# An antibody Fv against a Chitinibacteraceae DUF1090 family protein

The starting design is an antibody Fv modelled against a largely helical surface of a DUF1090 family protein from Chitinibacteraceae. All structures and binding effects described here are computed, not measured.

Target sequence: MKSTLVMMLLLSSCVALAEQYYQADPAKLAQLEAQRCAKLQKENNLINQRLSGNNKPYDIAKMKDRQKVLQADYAKFCTK

Starting design: VH: QITLKESGPTLVKPTQTLTLTCTFSGFSSTTPGIAISWIRQPPGKALEWLASIYMEDIKAYNPSLKSRLTVTKDTSKNQVVLTMTNMDPVDTATYYCARSDTYSFDYWGQGTLVTVSS VL: DIQMTQSPSSLSTSVGDRVTITCRASQDISNALAWYQQKPGKAPKLLIYDADTLQSGVASRFSGSGSGTDFTFTISSLQPEDVATYFCQQGYTSPDTFGQGTKLEIK

Modelled complex:
């Protein structure tokens, strides 16, 4: 039946349009990623400044481990 | 299934030495970034960090208690031992062992109440 | 040592309400702040780490914000099972220190 086929095609088009309508905003995603990368760099820089001073061994170990986490995240999300 | 469990005496007399054992499973204590910590909580009061041991040989102690505390690790048994000398009634608290990851304590034992009384 | 000051010390509110708890550090701790929930007779449970990151398996109604010295913990819609004491903790420099806690009740 022609009417049934047209209705099915219209429903398929609406679903496709709805999927497109709810797609993530690429410009907003890029902005959020840039903010994440800046935060990672700022924290790593603060840790480097602190490590240049006099610190307890336990605090040094914690800061170095934090830097490993920051470096891994930066490599994953910030190098393209 | 990461677990930690405290064991040791629940009643200690003043001046005695407390020895608590933390037995853990589901992770290696030599994993980079992972420490085992001791934290206590007197009834109705805030948590107080006591000591941590990182890797084999990096230890930290609360400065207010440092002369009384020793922490050691037996990696082959998955155990960390806390020793606290010269116990006093003000040391009555629930004692926890916890796993540290960088800045926070992500897994805790159930805790053991230690009462210090004559 | 870094002192952690929580506000309020206790709070009584209704199911469905938004709950806000604050924590202030006596010096800059960057984002090295965690929030814990503790129910009577139980160990603390980590909810939020790195100031704003939800721990795996924790309900999305819990959130945290802040950096430096001023931090906020929020429950977007209070549930009956959220009755507990909530603590902040800094792990920036030893000794690690905890806030005194906020006791949360339902009226």

Residues are numbered sequentially along each chain, not by an antibody scheme. Heavy-chain Ser52, Tyr54, Ile58 and Ala60, all in CDR-H2, surround target Tyr58, while CDR-H3 rests against target Arg66. Light-chain Asp50, Asp52 and Asp96 form salt bridges with target Arg66, Lys39 and Lys62, respectively, and CDR-L3 hydrogen-bonds to target Arg50, Asp59 and Lys62.

Each mutant is built on the best design so far and compared with it. Mutations are carried forward only where stated.

## 1. Heavy-chain T31S

Thr31, in CDR-H1, has no stable contact with the target. Serine leaves predicted binding about the same. It finds no partner either, so the missing methyl group probably matters little.

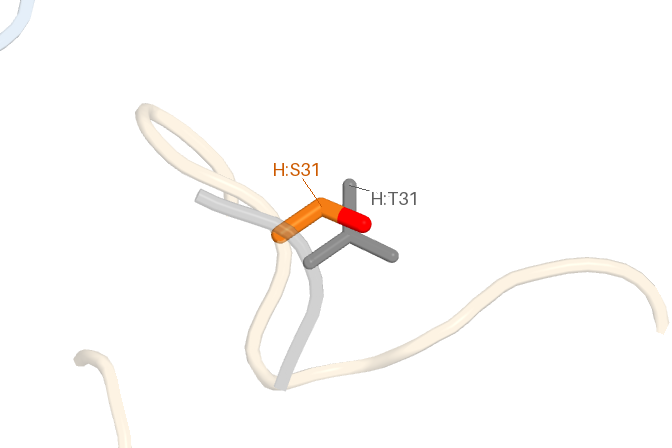
Heavy-chain T31S, with the old binder overlaid on the new pose, shows the old side chain in gray and the new in orange; target residues, blue in close-ups, are too distant to draw. Here and below, any dashes link polar atoms that lie close in one sampled model; only those that persist from model to model count as bonds in the text.

## 2. Heavy-chain A60W

Ala60, in CDR-H2, lies against target Tyr58. Tryptophan is predicted to impair binding. The mutant cannot be placed reliably, so its contacts are unknown, but the indole may be too large for this spot.

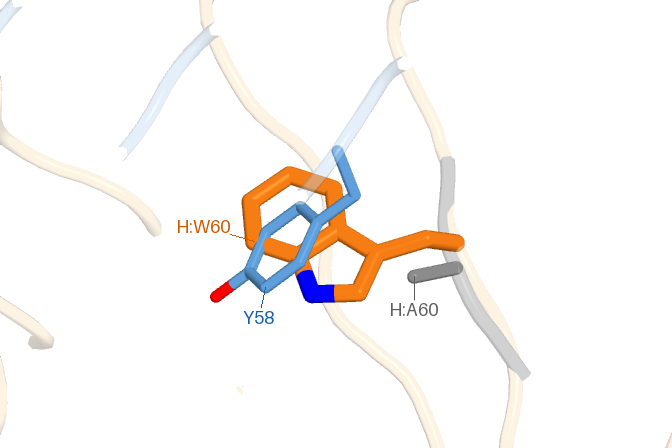
Heavy-chain A60W is overlaid on the earlier design's pose beside target Tyr58.

## 3. Light-chain Y92Q

Tyr92, in CDR-L3, leans on target Arg50 and hydrogen-bonds to it through the backbone. The glutamine mutant scores level with the starting design. The pose shifts, and Gln92 only grazes target Arg50, Asn55 and Asp59. Tyrosine may contribute little, or new packing between heavy-chain Pro32 and target Asp65 may compensate.

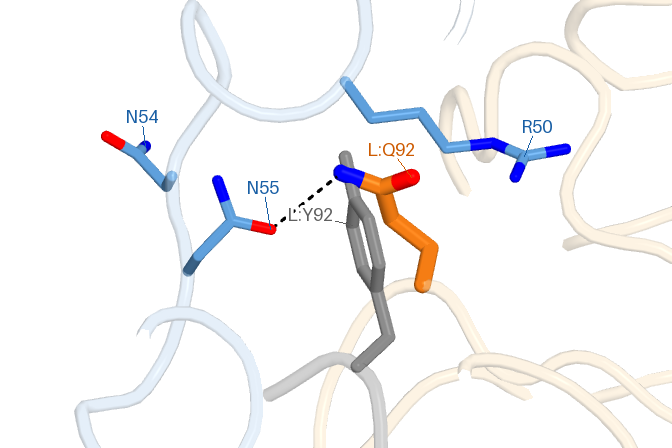
Light-chain Y92Q is shown with target Arg50, Asn54 and Asn55.

## 4. Heavy-chain A60V

Valine replaces the alanine touching target Tyr58. This mutant underperforms in silico, and its pose is uncertain. Together with the tryptophan result, this suggests that even a modest increase in bulk is unwelcome.

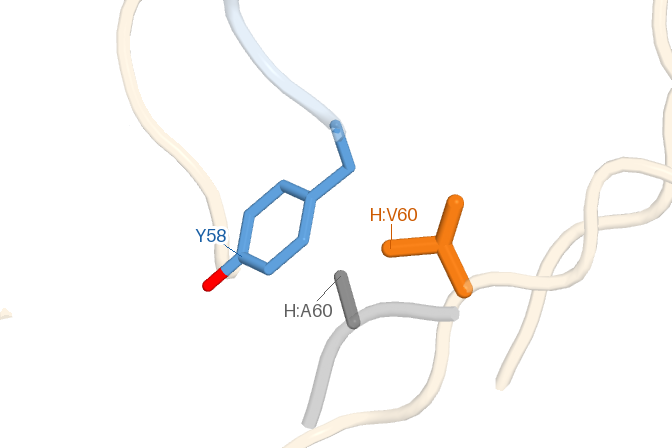
Heavy-chain A60V is shown with target Tyr58.

## 5. Light-chain Y92W

Tryptophan replaces the tyrosine lying against target Arg50. The mutation is predicted to boost binding greatly and is carried forward. In a shifted pose, Trp92 keeps the packing and backbone hydrogen bond to target Arg50 and also reaches target Leu46 and Ile47. The larger ring probably covers a hydrophobic patch that neither tyrosine nor glutamine engages. Contacts also rearrange around target Lys62, which trades a backbone hydrogen bond with light-chain Gly91 for one with heavy-chain Thr102.

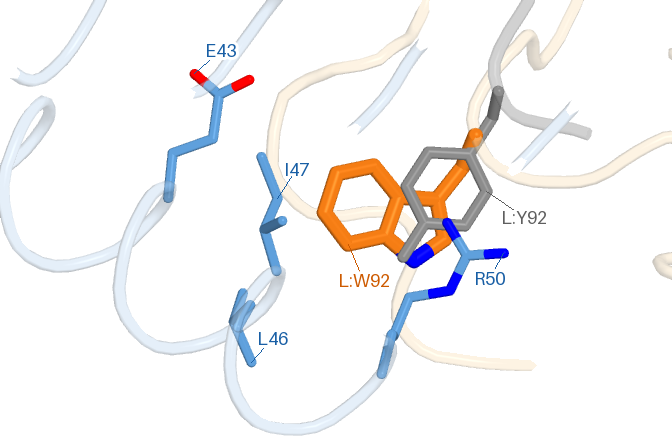
Light-chain Y92W is shown with target Glu43, Leu46, Ile47 and Arg50.

## 6. Heavy-chain M55R

Met55, in CDR-H2, only brushes target Asp65. With arginine there, the mutant scores above the best design so far and replaces it. Arg55 forms a salt bridge with that aspartate, so the gain likely comes from offering a long, positive side chain to an acid that methionine cannot pair with.

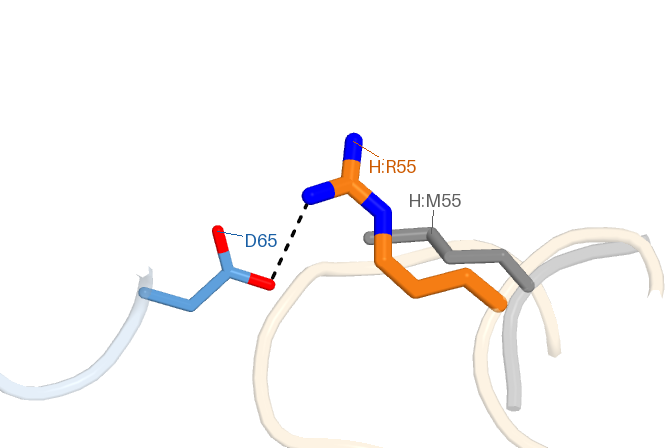
Heavy-chain M55R is shown with target Asp65.

## 7. Light-chain N31H

Asn31, in CDR-L1, makes glancing contact with target Glu43. Histidine produces no clear change in predicted binding. Its ring settles against target Lys39, but this contact apparently adds little.

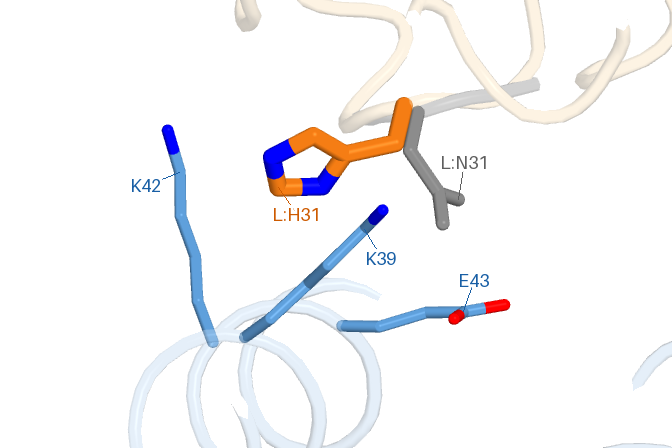
Light-chain N31H is shown with target Lys39, Lys42 and Glu43.

## 8. Heavy-chain I58V and Y103Q

Ile58 touches target Tyr58, while Tyr103, in CDR-H3, lies against target Glu43 and Arg66 and hydrogen-bonds to the glutamate. The double mutant comes out far behind in the prediction. Val58 keeps its partner, but Gln103 has no lasting contact, the pose shifts, and light-chain Trp92 leaves target Glu43 and Ile47. Loss of the aromatic ring is a plausible cause, although neither mutation is tested alone.

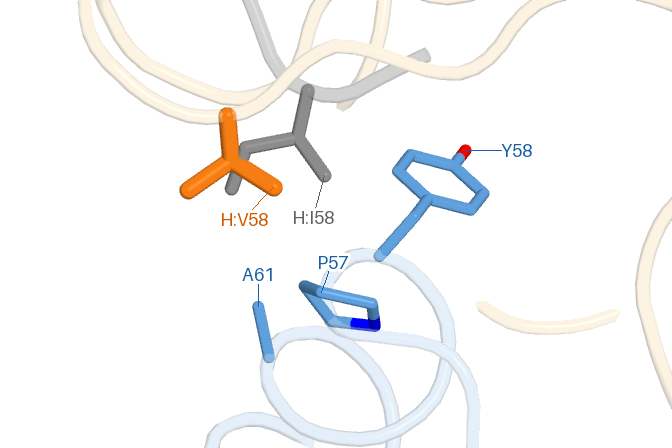
Heavy-chain I58V is shown with target Pro57, Tyr58 and Ala61.

## 9. Heavy-chain K59S

Lys59, in CDR-H2, scarcely reaches target Tyr58. The serine mutant scores about even with the best design so far. Ser59 is just as marginal, and contacts gained and lost elsewhere may cancel.

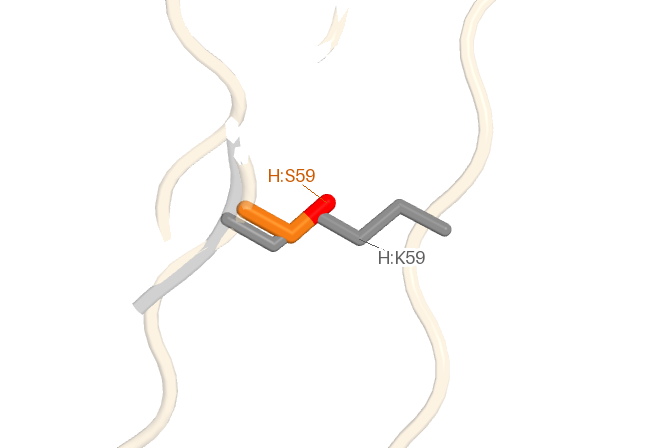
Heavy-chain K59S is shown with no target residue near enough to draw.

## 10. Heavy-chain I58Y and Y103R

Tyrosine replaces the isoleucine beside target Tyr58, and arginine replaces the tyrosine touching target Glu43 and Arg66. The pair is predicted to diminish binding. Heavy-chain Tyr58 spreads across target Pro57, Tyr58 and Ala61, but heavy-chain Ser52 loses its hydrogen bond to the target tyrosine. Heavy-chain Arg103 forms a salt bridge with target Glu43 while approaching the like charge of target Arg66. Repulsion or the lost hydrogen bond could outweigh the gains; the two mutations' effects cannot be separated.

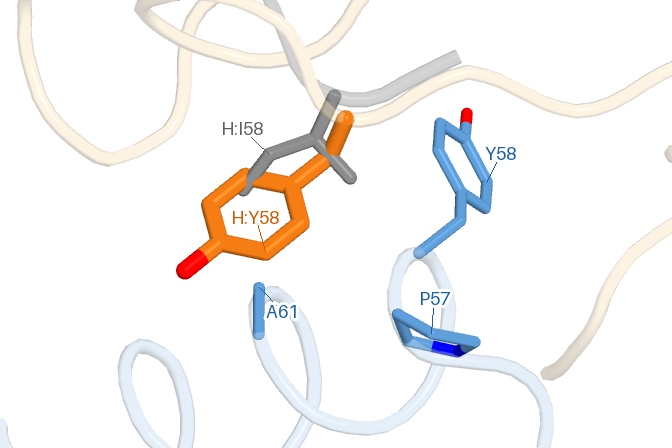
Heavy-chain I58Y is shown with target Pro57, Tyr58 and Ala61.

## 11. Heavy-chain P32E and light-chain S30R

Pro32, in CDR-H1, rests on target Asp65, and Ser30, in CDR-L1, skims target Glu43 and Leu46. This mutant scores far below the best design so far. No dependable pose is available to explain why. Placing glutamate near an aspartate may be costly, but the arginine could also be responsible.

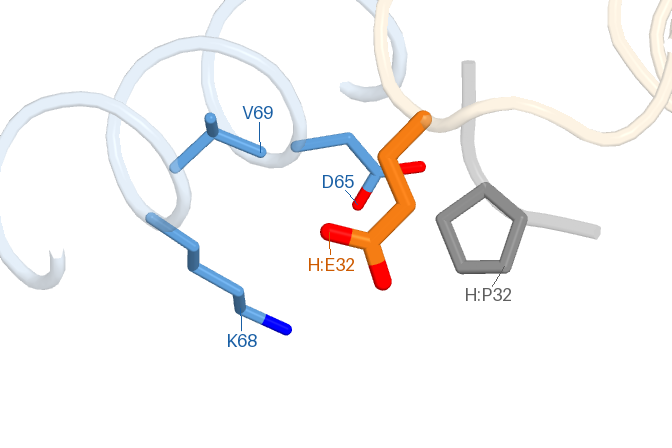
Heavy-chain P32E is shown with target Asp65, Lys68 and Val69.

## 12. Light-chain G91W

Gly91, in CDR-L3, now has only faint contact with target Lys62. Tryptophan is predicted to impair binding severely. It packs against target Lys62 and Arg66 and makes a backbone hydrogen bond to the lysine. However, light-chain Trp92 loses its packing with target Glu43, and light-chain Ser94 its backbone hydrogen bond to target Lys56. These contacts hardly explain so large a penalty; the loop may need glycine's small size or flexibility.

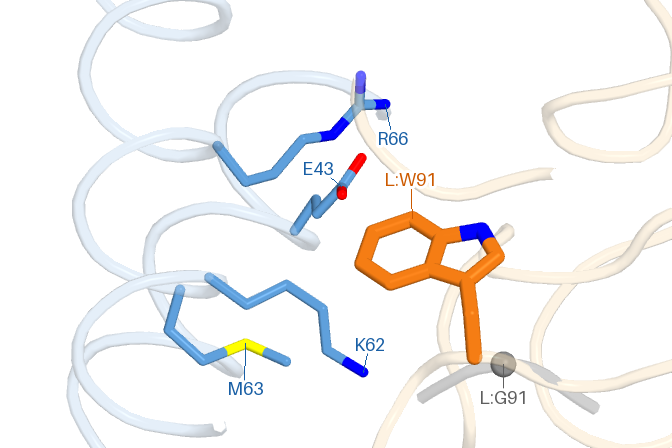
Light-chain G91W is shown with target Glu43, Lys62, Met63 and Arg66.

## 13. Light-chain D52E

Asp52, in CDR-L2, forms a salt bridge with target Lys39. Glutamate performs comparably in silico. The bridge persists, presumably because the flexible lysine accommodates an acid of either length.

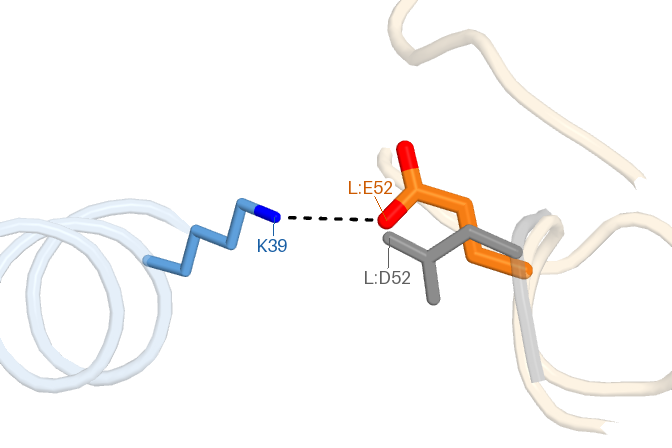
Light-chain D52E is shown with target Lys39.

## 14. Heavy-chain T102G and light-chain N31V

Thr102, in CDR-H3, touches target Arg66 and makes a backbone hydrogen bond to target Lys62; Asn31 grazes target Glu43. The mutant outperforms the best design so far in silico, and both mutations are kept. Gly102 retains the hydrogen bond but gives up the packing, while Val31 only brushes target Glu43 and Arg66. The contacts do not explain the gain, and neither mutation can be credited alone.

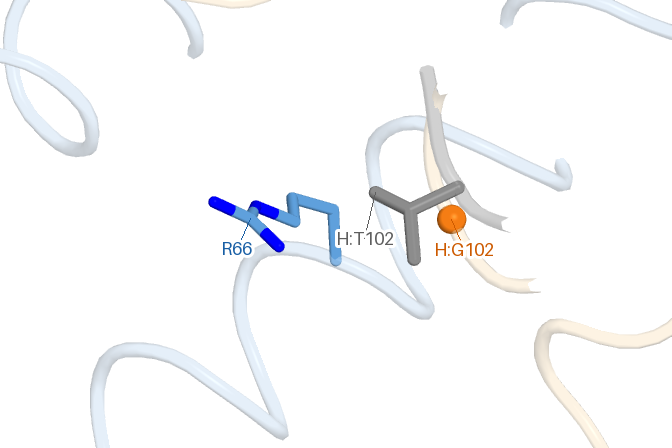
Heavy-chain T102G is shown with target Arg66.

## 15. Heavy-chain Y54N and light-chain T93I

Tyr54 spans target Tyr58, Ala61 and Lys62 and hydrogen-bonds to target Asp65; Thr93, in CDR-L3, hydrogen-bonds to target Arg50. Predicted binding is essentially unchanged in the double mutant. Asn54 touches only target Tyr58, and Ile93 lies against target Arg50. Gains elsewhere, including a salt bridge between light-chain Asp96 and target Lys62, may offset the losses.

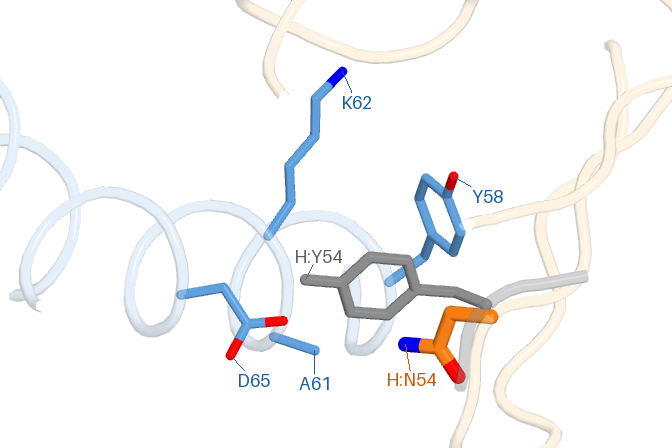
Heavy-chain Y54N is shown with target Tyr58, Ala61, Lys62 and Asp65.

## 16. Heavy-chain A60M and light-chain P95Y

Ala60 adjoins target Tyr58, and Pro95, in CDR-L3, just reaches target Lys56. The combination comes out behind in the prediction. Met60 contacts both target residues, whereas Tyr95 has no consistent partner. Hydrogen bonds from heavy-chain Ser52 to target Tyr58 and from light-chain Thr93 to target Arg50 disappear. Crowding would fit the other Ala60 replacements, but removing proline may also disturb CDR-L3.

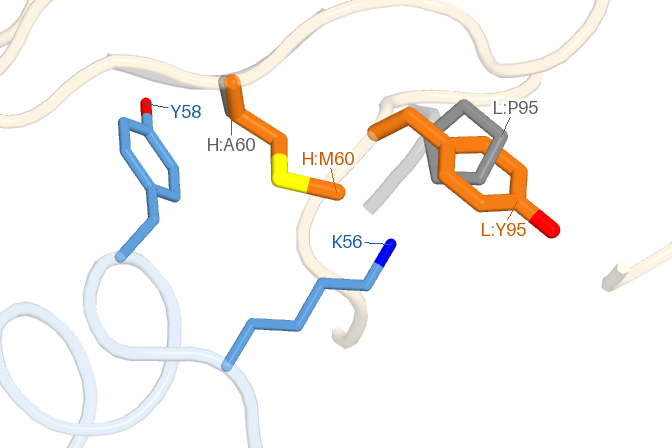
Heavy-chain A60M and light-chain P95Y are shown with target Lys56 and Tyr58, with the old binder overlaid on the new pose.

## 17. Light-chain D50W

Asp50, in CDR-L2, forms a salt bridge with target Arg66. Tryptophan is predicted to diminish binding sharply. It lies against target Glu43 and Arg66 in a shifted pose, in which heavy-chain Tyr103 loses target Glu43 and light-chain Trp92 loses its hydrogen bond to target Arg50. The added packing probably cannot repay the missing charge pair and the disturbed neighbors.

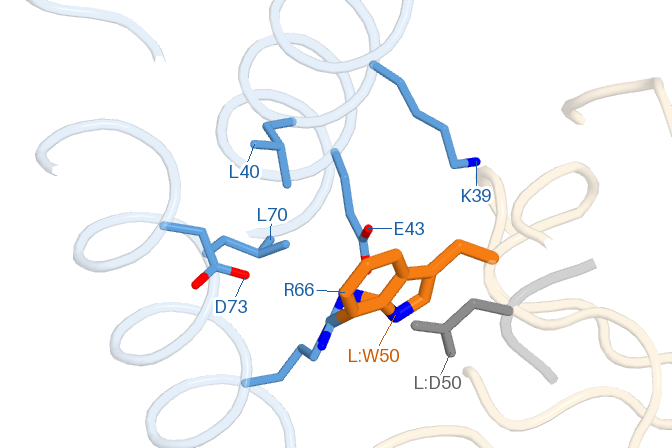
Light-chain D50W is shown with target Lys39, Leu40, Glu43, Arg66, Leu70 and Asp73.

## The final design and what the predictions favor

The best design overall is mutant 14, carrying heavy-chain M55R and T102G with light-chain N31V and Y92W. It scores far above the starting design, and its interface is modelled with confidence.

Final design: VH: QITLKESGPTLVKPTQTLTLTCTFSGFSSTTPGIAISWIRQPPGKALEWLASIYREDIKAYNPSLKSRLTVTKDTSKNQVVLTMTNMDPVDTATYYCARSDGYSFDYWGQGTLVTVSS VL: DIQMTQSPSSLSTSVGDRVTITCRASQDISVALAWYQQKPGKAPKLLIYDADTLQSGVASRFSGSGSGTDFTFTISSLQPEDVATYFCQQGWTSPDTFGQGTKLEIK

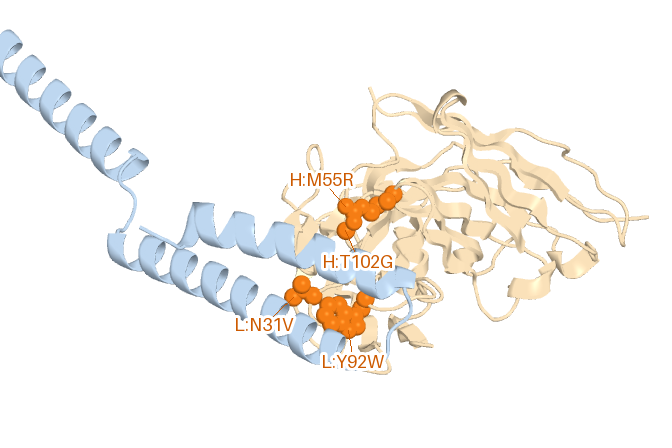
The final complex shows the target in pale blue, the binder in pale orange and the side chains that differ from the start as orange spheres.

The predictions favor tryptophan at light-chain position 92, covering target Leu46, Ile47 and Arg50. They also favor matched charges: heavy-chain Arg55 facing target Asp65, light-chain Asp50 facing target Arg66, and either acid at light-chain position 52 facing target Lys39. Light-chain Ser94 adds hydrogen bonds to target Lys56 and Asp59.

Target Tyr58 is enclosed by CDR-H2, where a small residue is preferred at heavy-chain position 60. Paired mutations give less direct support for heavy-chain Tyr103, a neutral, hydrogen-bonding aromatic against target Glu43 and Arg66, and for heavy-chain Gly102 together with light-chain Val31.

The predictions disfavor bulk at heavy-chain position 60 and light-chain positions 50 and 91, and suggest caution with like charges near target Asp65 or Arg66. On this surface, a larger side chain can gain contacts of its own while its neighbors lose theirs and predicted binding falls.